# Side-chain changes in a nanobody against a bacterial protein

A lone tyrosine, next to a proline, supplies the only aromatic ring in a binding site made largely of strands and rich in charged residues. The site belongs to a bacterial pyridoxamine 5'-phosphate oxidase N-terminal domain-containing protein, and the binder is a 114-residue nanobody. Every structure and every shift in binding described here comes from computation, not measurement.

Target: MTKISKEIIDMVNMPGRIGTIATASKQGIPNMAYFGSPQLTSDGVLTMAIENNHTLKNLEENPYAVFLCIAESPVSFNTPGCRLYLTVREVQKEGAFYDAVRGALVAKAGEVAAAGVASAVSFDVTEVRALVDRND

Starting nanobody: DVQLQESGGGLVQAGGSLRLSCAASGSIDDITIMGWWRQAPGKEREFVARIINGGIIQLADSVKGRFTISIDSAENTLALQMNRLKPEDTAVYYCFALKGITYWGQGTQVTVSS

Modelled complex:
């Protein structure tokens, strides 16, 4: 799909970065929430572990999302970041893909943090935009 | 709870055409995405084409202009028309449907000879 620069991959995968995902219902009702688990591959695939929450409910009926990444805090005008425009690629509740994604969360944050994981989700990145864009 | 059955694969010469079909059955209401992936020997699965609920079509760059994806809602059948086939299109093609989780078909082999 979209080619992703090494700089963007490193930024998204950097420990300590702030990540949020925006989703919407099929009626267009928005939601946004913080997620620490998203990871990005060079093939333009974003993966994450997710609980049975509002974000997952939206993704089940509307497969579009945006991941906003802020590389560090506190945030200033010069803070590096990006936005990844996403379409759901795969969702599983068991099996190899699920096990890999949940296992990565366990390795990073422990079994207790992963206890509520309901699904593994991957997304295709369809567009990369700067954190700040005058056309917003 | 969604069952997917692919058909239409086979052997074709470069430049030729094939039409793949995927029949969906079971609990098929509220599917949000249907589409096609493929996997060549020794490679990871790759996205080919999908139709998102509401009729939006997304195609991989490698197949734009050559492949067309469509749904016959009366027959609950997804189709992939593949034209001007290249040896690089050789792969097992998998139908998929997203309904809460992703369901996969068993795959159909497409082989494009030089």
């Amino acid at each position: 799909m979209t080619k992703i620069s090494k700089e963007i991959i490193d930024m998204v995968n950097m420990p300590g970065r702030i990540g949020t995902i925006a989703t919407a219902s099929k009626q267009g009702i928005p939601n946004m929430a913080y997620f620490g688990s998203p990871q990005l591959t060079s093939d333009g695939v974003l993966t994450m572990a997710i609980e049975n929450n509002h974000t997952l409910k939206n993704l089940e009926e509307n497969p579009y999302a945006v991941f906003l990444c802020i590389a560090e805090s506190p945030v200033s005008f010069n803070t590096p970041g990006c936005r990844l425009y996403l379409t759901v690629r795969e969702v599983q509740k068991e099996g190899a893909f699920y096990d890999a994604v949940r296992g990565a969360l366990v390795a990073k944050a422990g079994e207790v943090a992963a206890a509520g994981v309901a699904s593994a989700v991957s997304f295709d990145v369809t567009e990369v935009r700067a954190l700040v864009d005058r056309n917003d | 709870d969604v069952q997917l059955q692919e058909s239409g694969g086979g052997l074709v010469q470069a430049g030729g055409s094939l039409r793949l079909s995927c029949a969906a059955s079971g609990s098929i209401d509220d599917i949000t995405i249907m589409g096609w992936w493929r996997q060549a020997p020794g490679k990871e699965r790759e996205f080919v084409a999908r139709i998102i609920n509401g009729g939006i079509i997304q195609l991989a760059d490698s197949v734009k202009g050559r492949f067309t994806i469509s749904i016959d809602s009366a027959e609950n059948t997804l189709a992939l028309q593949m034209n001007r086939l290249k040896p690089e299109d050789t792969a097992v093609y998998y139908c998929f449907a997203l309904k809460g989780i992703t369901y996969w078909g068993q795959g159909t082999q497409v082989t494009v000879s030089s």

Numbering runs sequentially along each chain and follows no antibody scheme.

## Threonine in place of Gly100

What does threonine in place of Gly100 do in the binder's CDR3? Predicted affinity is about the same, so the starting design remains the running best. Glycine only grazes target Glu60 and Val91, as does threonine, which also brushes Lys93. Binder Ile101 gains packing against target Gln92, to no evident benefit.

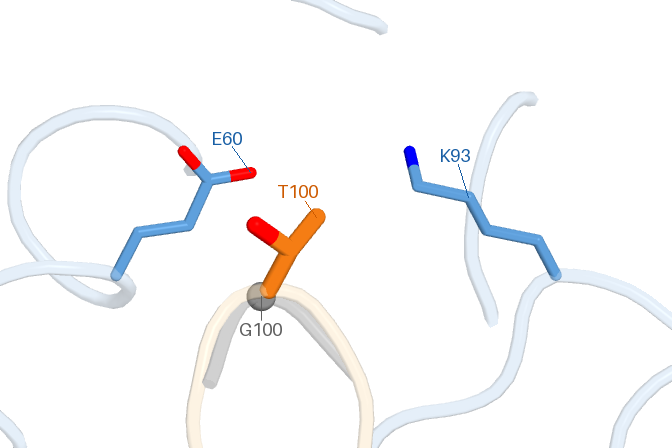
Gly100 (gray) changed to threonine (orange), with target Glu60 and Lys93 (blue). These views use one predicted model apiece and draw its polar contacts as dashes; some don't hold up in repeat predictions, and the text doesn't count them.

## Valine in place of Ile56

How does valine in place of Ile56, in CDR2, fare? It is predicted to improve binding and is carried forward. Isoleucine rests against target Tyr64, whereas valine, one carbon smaller, hardly reaches it. This lighter contact does not by itself explain the gain.

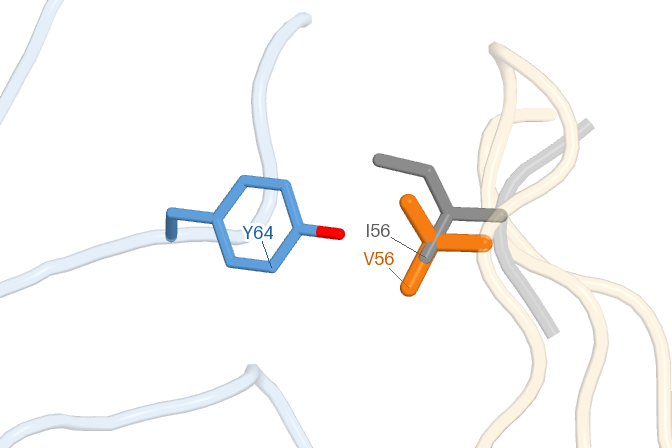
Ile56 changed to valine, beside target Tyr64.

## Alanine in place of Leu98

What follows from alanine in place of Leu98, in CDR3? The variant scores far below the running best. Leucine lies against target Val88 and Val91, and with alanine the nanobody cannot be placed reliably. A methyl group is probably too short to cover this hydrophobic pair.

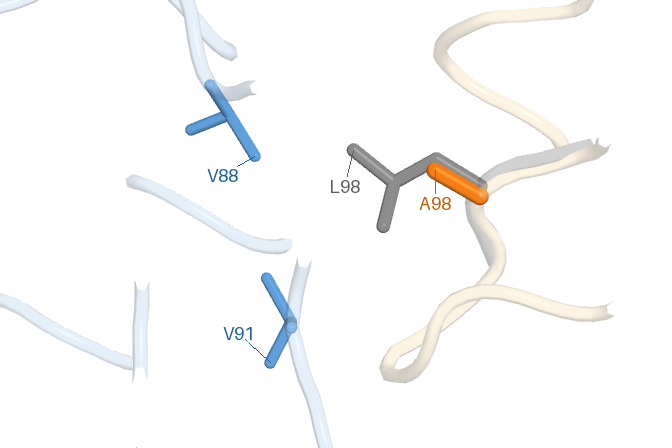
Leu98 changed to alanine, with target Val88 and Val91.

## Glycine in place of Arg50

What happens with glycine in place of Arg50, in CDR2? Predicted affinity decreases sharply. Arginine packs against target Thr87 and forms a salt bridge with Asp124. Glycine can supply neither, which may be why no dependable binding arrangement emerges.

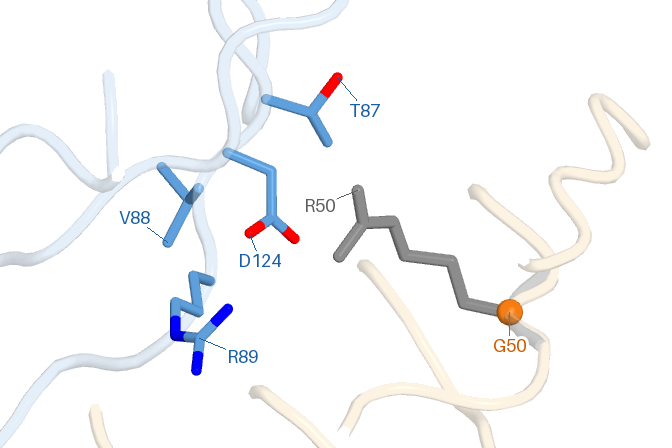
Arg50 changed to glycine, overlaid on the earlier pose, with target Thr87, Val88, Arg89 and Asp124.

## Asparagine in place of Ile52

How does asparagine in place of Ile52, also in CDR2, compare? It is predicted to impair binding severely. Isoleucine sits against the rings of target Pro63 and Tyr64, while the variant's position on the target is uncertain. A polar amide is likely a poor partner for these nonpolar surfaces.

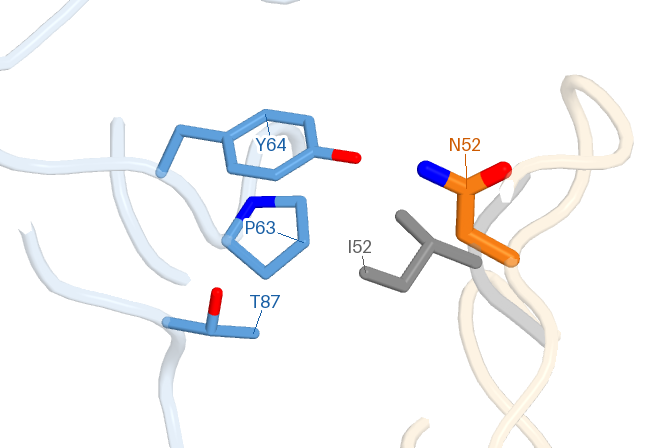
Ile52 changed to asparagine, overlaid on the earlier pose, with target Pro63, Tyr64 and Thr87.

## Tyrosine in place of Leu98

What does tyrosine in place of Leu98 do in CDR3? Predicted affinity increases, and this variant becomes the running best. Tyrosine keeps leucine's contacts with target Val88 and Val91. It also reaches the target's helical Leu59 and Glu60, packing against both and hydrogen bonding to their backbone. The ring plausibly preserves the hydrophobic cover while carrying a hydroxyl to polar groups that leucine cannot use.

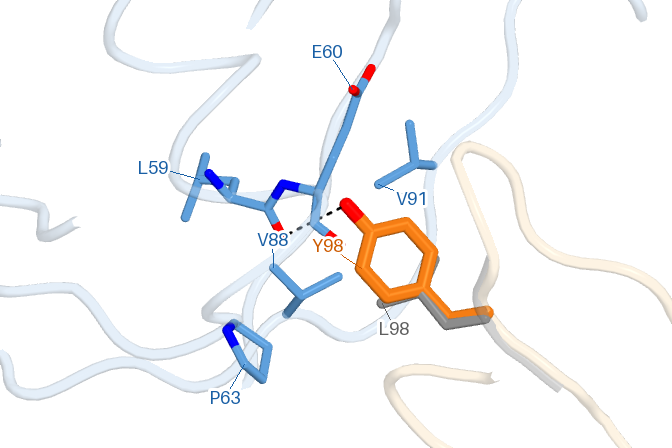
Leu98 changed to tyrosine, with target Leu59, Glu60, Pro63, Val88 and Val91.

## Valine in place of Thr32

Where does valine in place of Thr32, in CDR1, leave the design? It scores above the running best, and the change is kept. Threonine hydrogen bonds to the backbone of target Glu60 and leans on Pro63. Valine, with a methyl where the hydroxyl was, gives up that bond but packs against both Glu61 and Pro63. Packing may be worth more here, since a hydroxyl must shed water to make its bond.

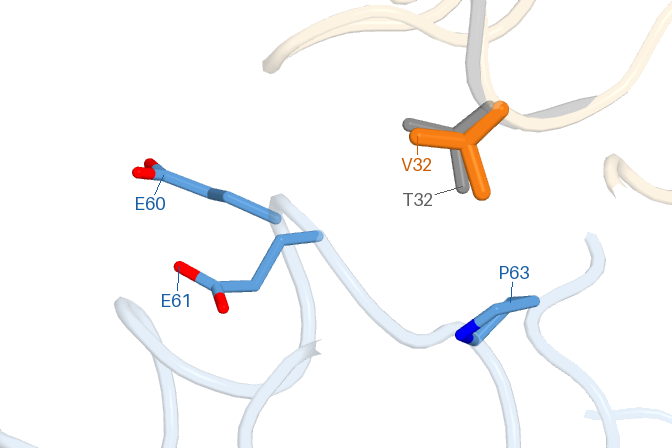
Thr32 changed to valine, with target Glu60, Glu61 and Pro63.

## Valine in place of Leu59

Does valine in place of the binder's own Leu59, in CDR2, matter? Predicted affinity is essentially unchanged, and leucine stays. Neither side chain makes lasting contact with the target.

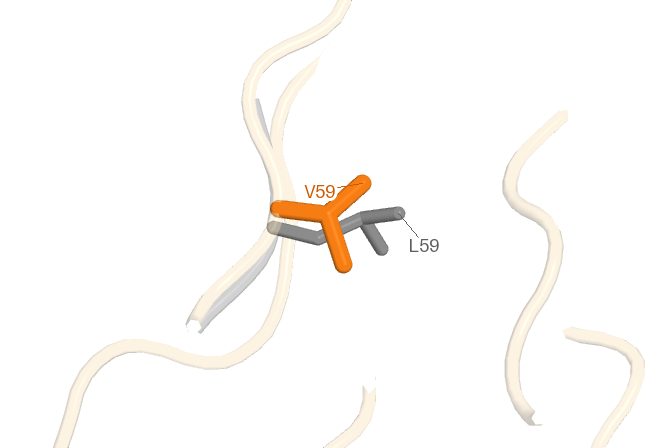
Binder Leu59 changed to valine, with no target residue near enough to draw.

## Glutamate in place of Gln58

What comes of glutamate in place of Gln58, in CDR2? The variant scores about level with the running best and is not adopted. Glutamine hydrogen bonds to target Thr87, whereas glutamate finds no consistent partner. That bond therefore seems to contribute little.

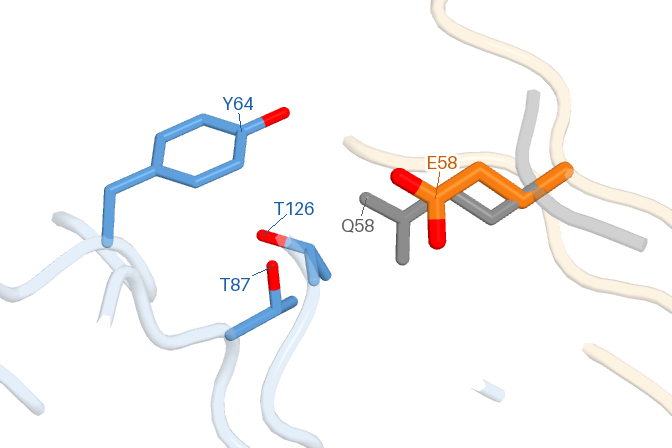
Gln58 changed to glutamate, with target Tyr64, Thr87 and Thr126.

## Leucine in place of Arg50

How does the design respond to leucine in place of Arg50? Predicted affinity is far lower, and no convincing complex is modelled. Leucine offers nonpolar bulk that might meet target Thr87, but no charge for Asp124. Since glycine also fares badly, this CDR2 position probably needs arginine's charge, its reach, or both.

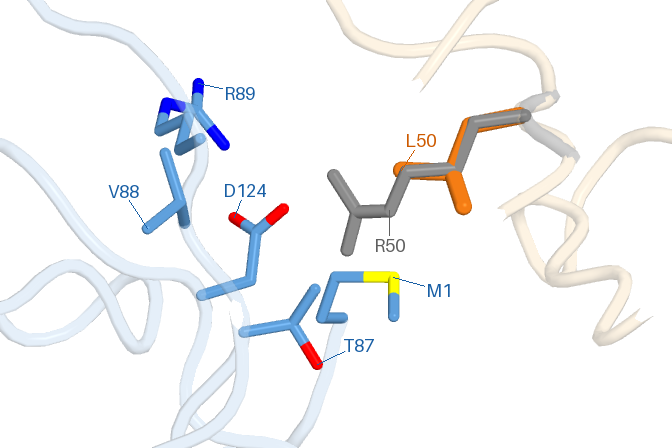
Arg50 changed to leucine, overlaid on the earlier pose, with target Met1, Thr87, Val88, Arg89 and Asp124.

## Leucine in place of Ile33

What is the effect of leucine in place of Ile33, in CDR1? Predicted binding holds steady, so isoleucine remains. Both isomers pack against target Pro63, suggesting that the exact branching matters little. Added packing of binder Arg50 on target Asp124, and of binder Gln58 on target Thr87, brings no clear advantage.

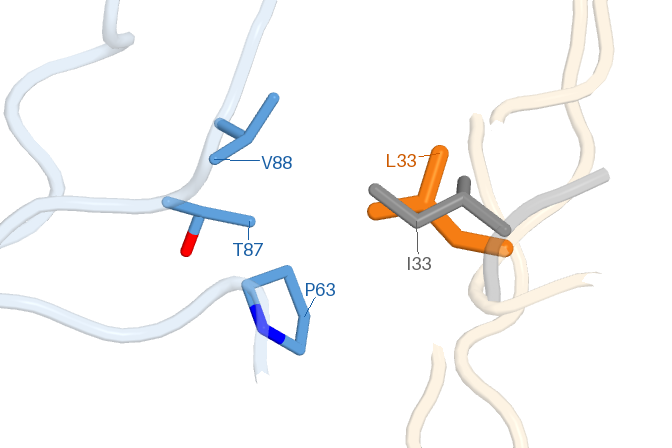
Ile33 changed to leucine, with target Pro63, Thr87 and Val88.

## Valine in place of Thr102

How does valine in place of Thr102, in CDR3, turn out? It is predicted to impair binding greatly. Threonine packs against target Glu90, and its backbone hydrogen bonds to Gln92 and to the backbone of Val91. Its hydroxyl makes a further bond to that same Val91 backbone. Valine has a similar shape but no hydroxyl, and the variant settles into no trustworthy orientation. Unlike the hydroxyl at binder position 32, this one appears to secure a whole network of bonds along a target strand.

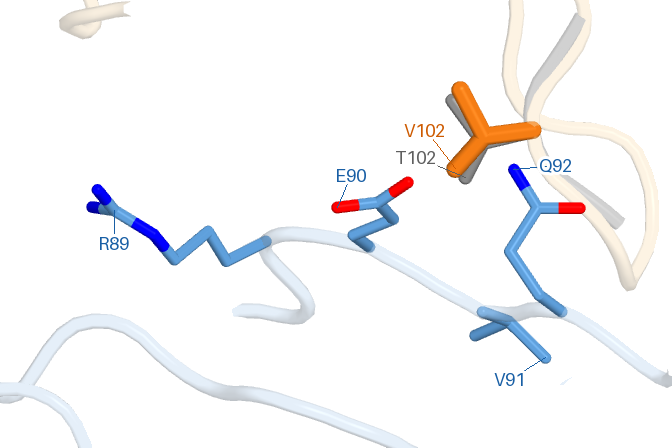
Thr102 changed to valine, overlaid on the earlier pose, with target Arg89, Glu90, Val91 and Gln92.

## Isoleucine in place of Tyr98

What about isoleucine in place of Tyr98, in CDR3? Predicted affinity decreases, and tyrosine is retained. In the running best, tyrosine packs against target Leu59, Val88 and Val91 and hydrogen bonds to the Leu59 backbone. Isoleucine only skims Val88, Arg89 and Val91, so hydrophobic character alone apparently cannot match tyrosine's length and polar tip.

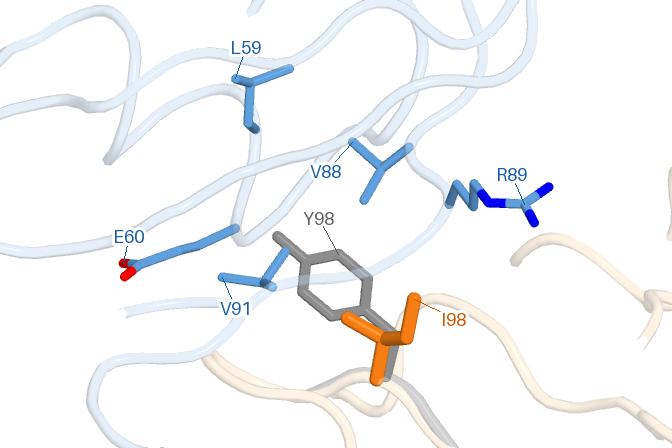
Tyr98 changed to isoleucine, with target Leu59, Glu60, Val88, Arg89 and Val91.

## Asparagine in place of Val56

Does asparagine in place of Val56, in CDR2, shift the prediction? The variant scores on a par with the running best, so valine stays. Asparagine hydrogen bonds to target Tyr64, which valine scarcely meets, and binder Gln58 gains packing against target Thr87. With valine ahead of isoleucine and level with asparagine, compact size may matter more here than polarity.

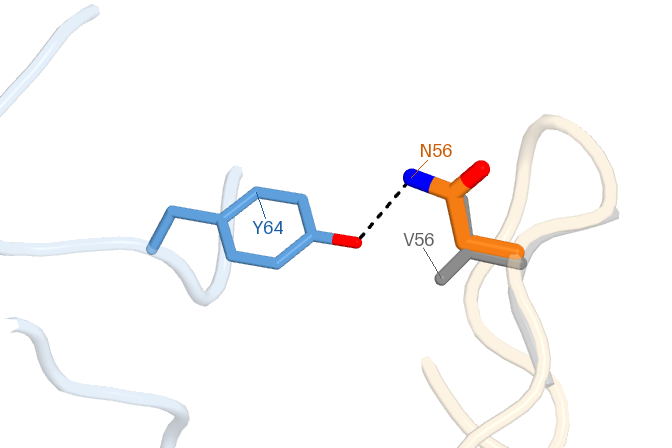
Val56 changed to asparagine, beside target Tyr64.

## Phenylalanine in place of Leu59

What does phenylalanine in place of the binder's Leu59 do? Predicted affinity is much the same, and the change is set aside. Like leucine and valine, the larger ring forms no persistent contact with the target from this CDR2 position.

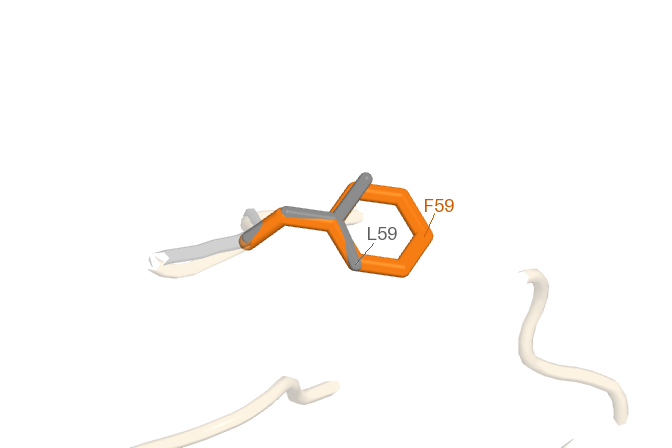
Binder Leu59 changed to phenylalanine, with no target residue close enough to show.

## What this target wants from a binder

The best design overall carries valine in place of Thr32, valine in place of Ile56 and tyrosine in place of Leu98. Its predicted affinity is far higher than that of the starting nanobody, although confidence in the modelled interface is only moderate.

Final nanobody: DVQLQESGGGLVQAGGSLRLSCAASGSIDDIVIMGWWRQAPGKEREFVARIINGGVIQLADSVKGRFTISIDSAENTLALQMNRLKPEDTAVYYCFAYKGITYWGQGTQVTVSS

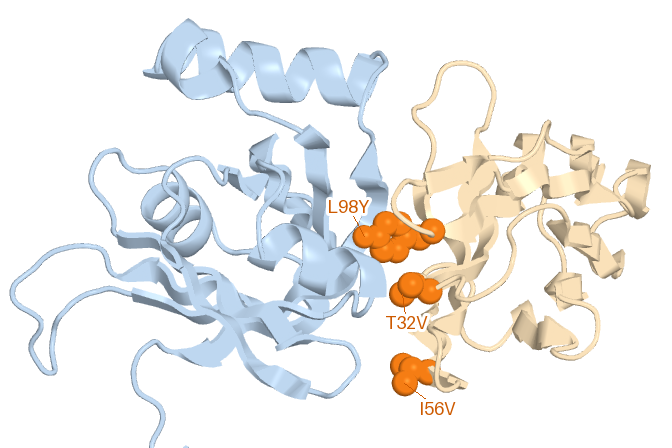
The final complex, with the target pale blue, the binder pale orange and the changed side chains as orange spheres.

The predictions favor an interface carried by four binder positions. Arg50 provides a long, positive side chain for target Asp124, and Ile52 a hydrophobic one for target Pro63 and Tyr64. Tyr98 covers target Val88 and Val91 while its hydroxyl reaches the backbone of target Leu59. Thr102 bonds to the target strand at Val91 through both its backbone and its hydroxyl.

Around these, the predictions favor nonpolar residues at binder positions 32 and 33, against target Pro63, and a compact residue at 56. Binder positions 58 and 59 appear indifferent to the changes tried. The changes they disfavor are removing the arginine at 50, putting a polar amide at 52, using a short or merely aliphatic side chain at 98, and losing the hydroxyl at 102.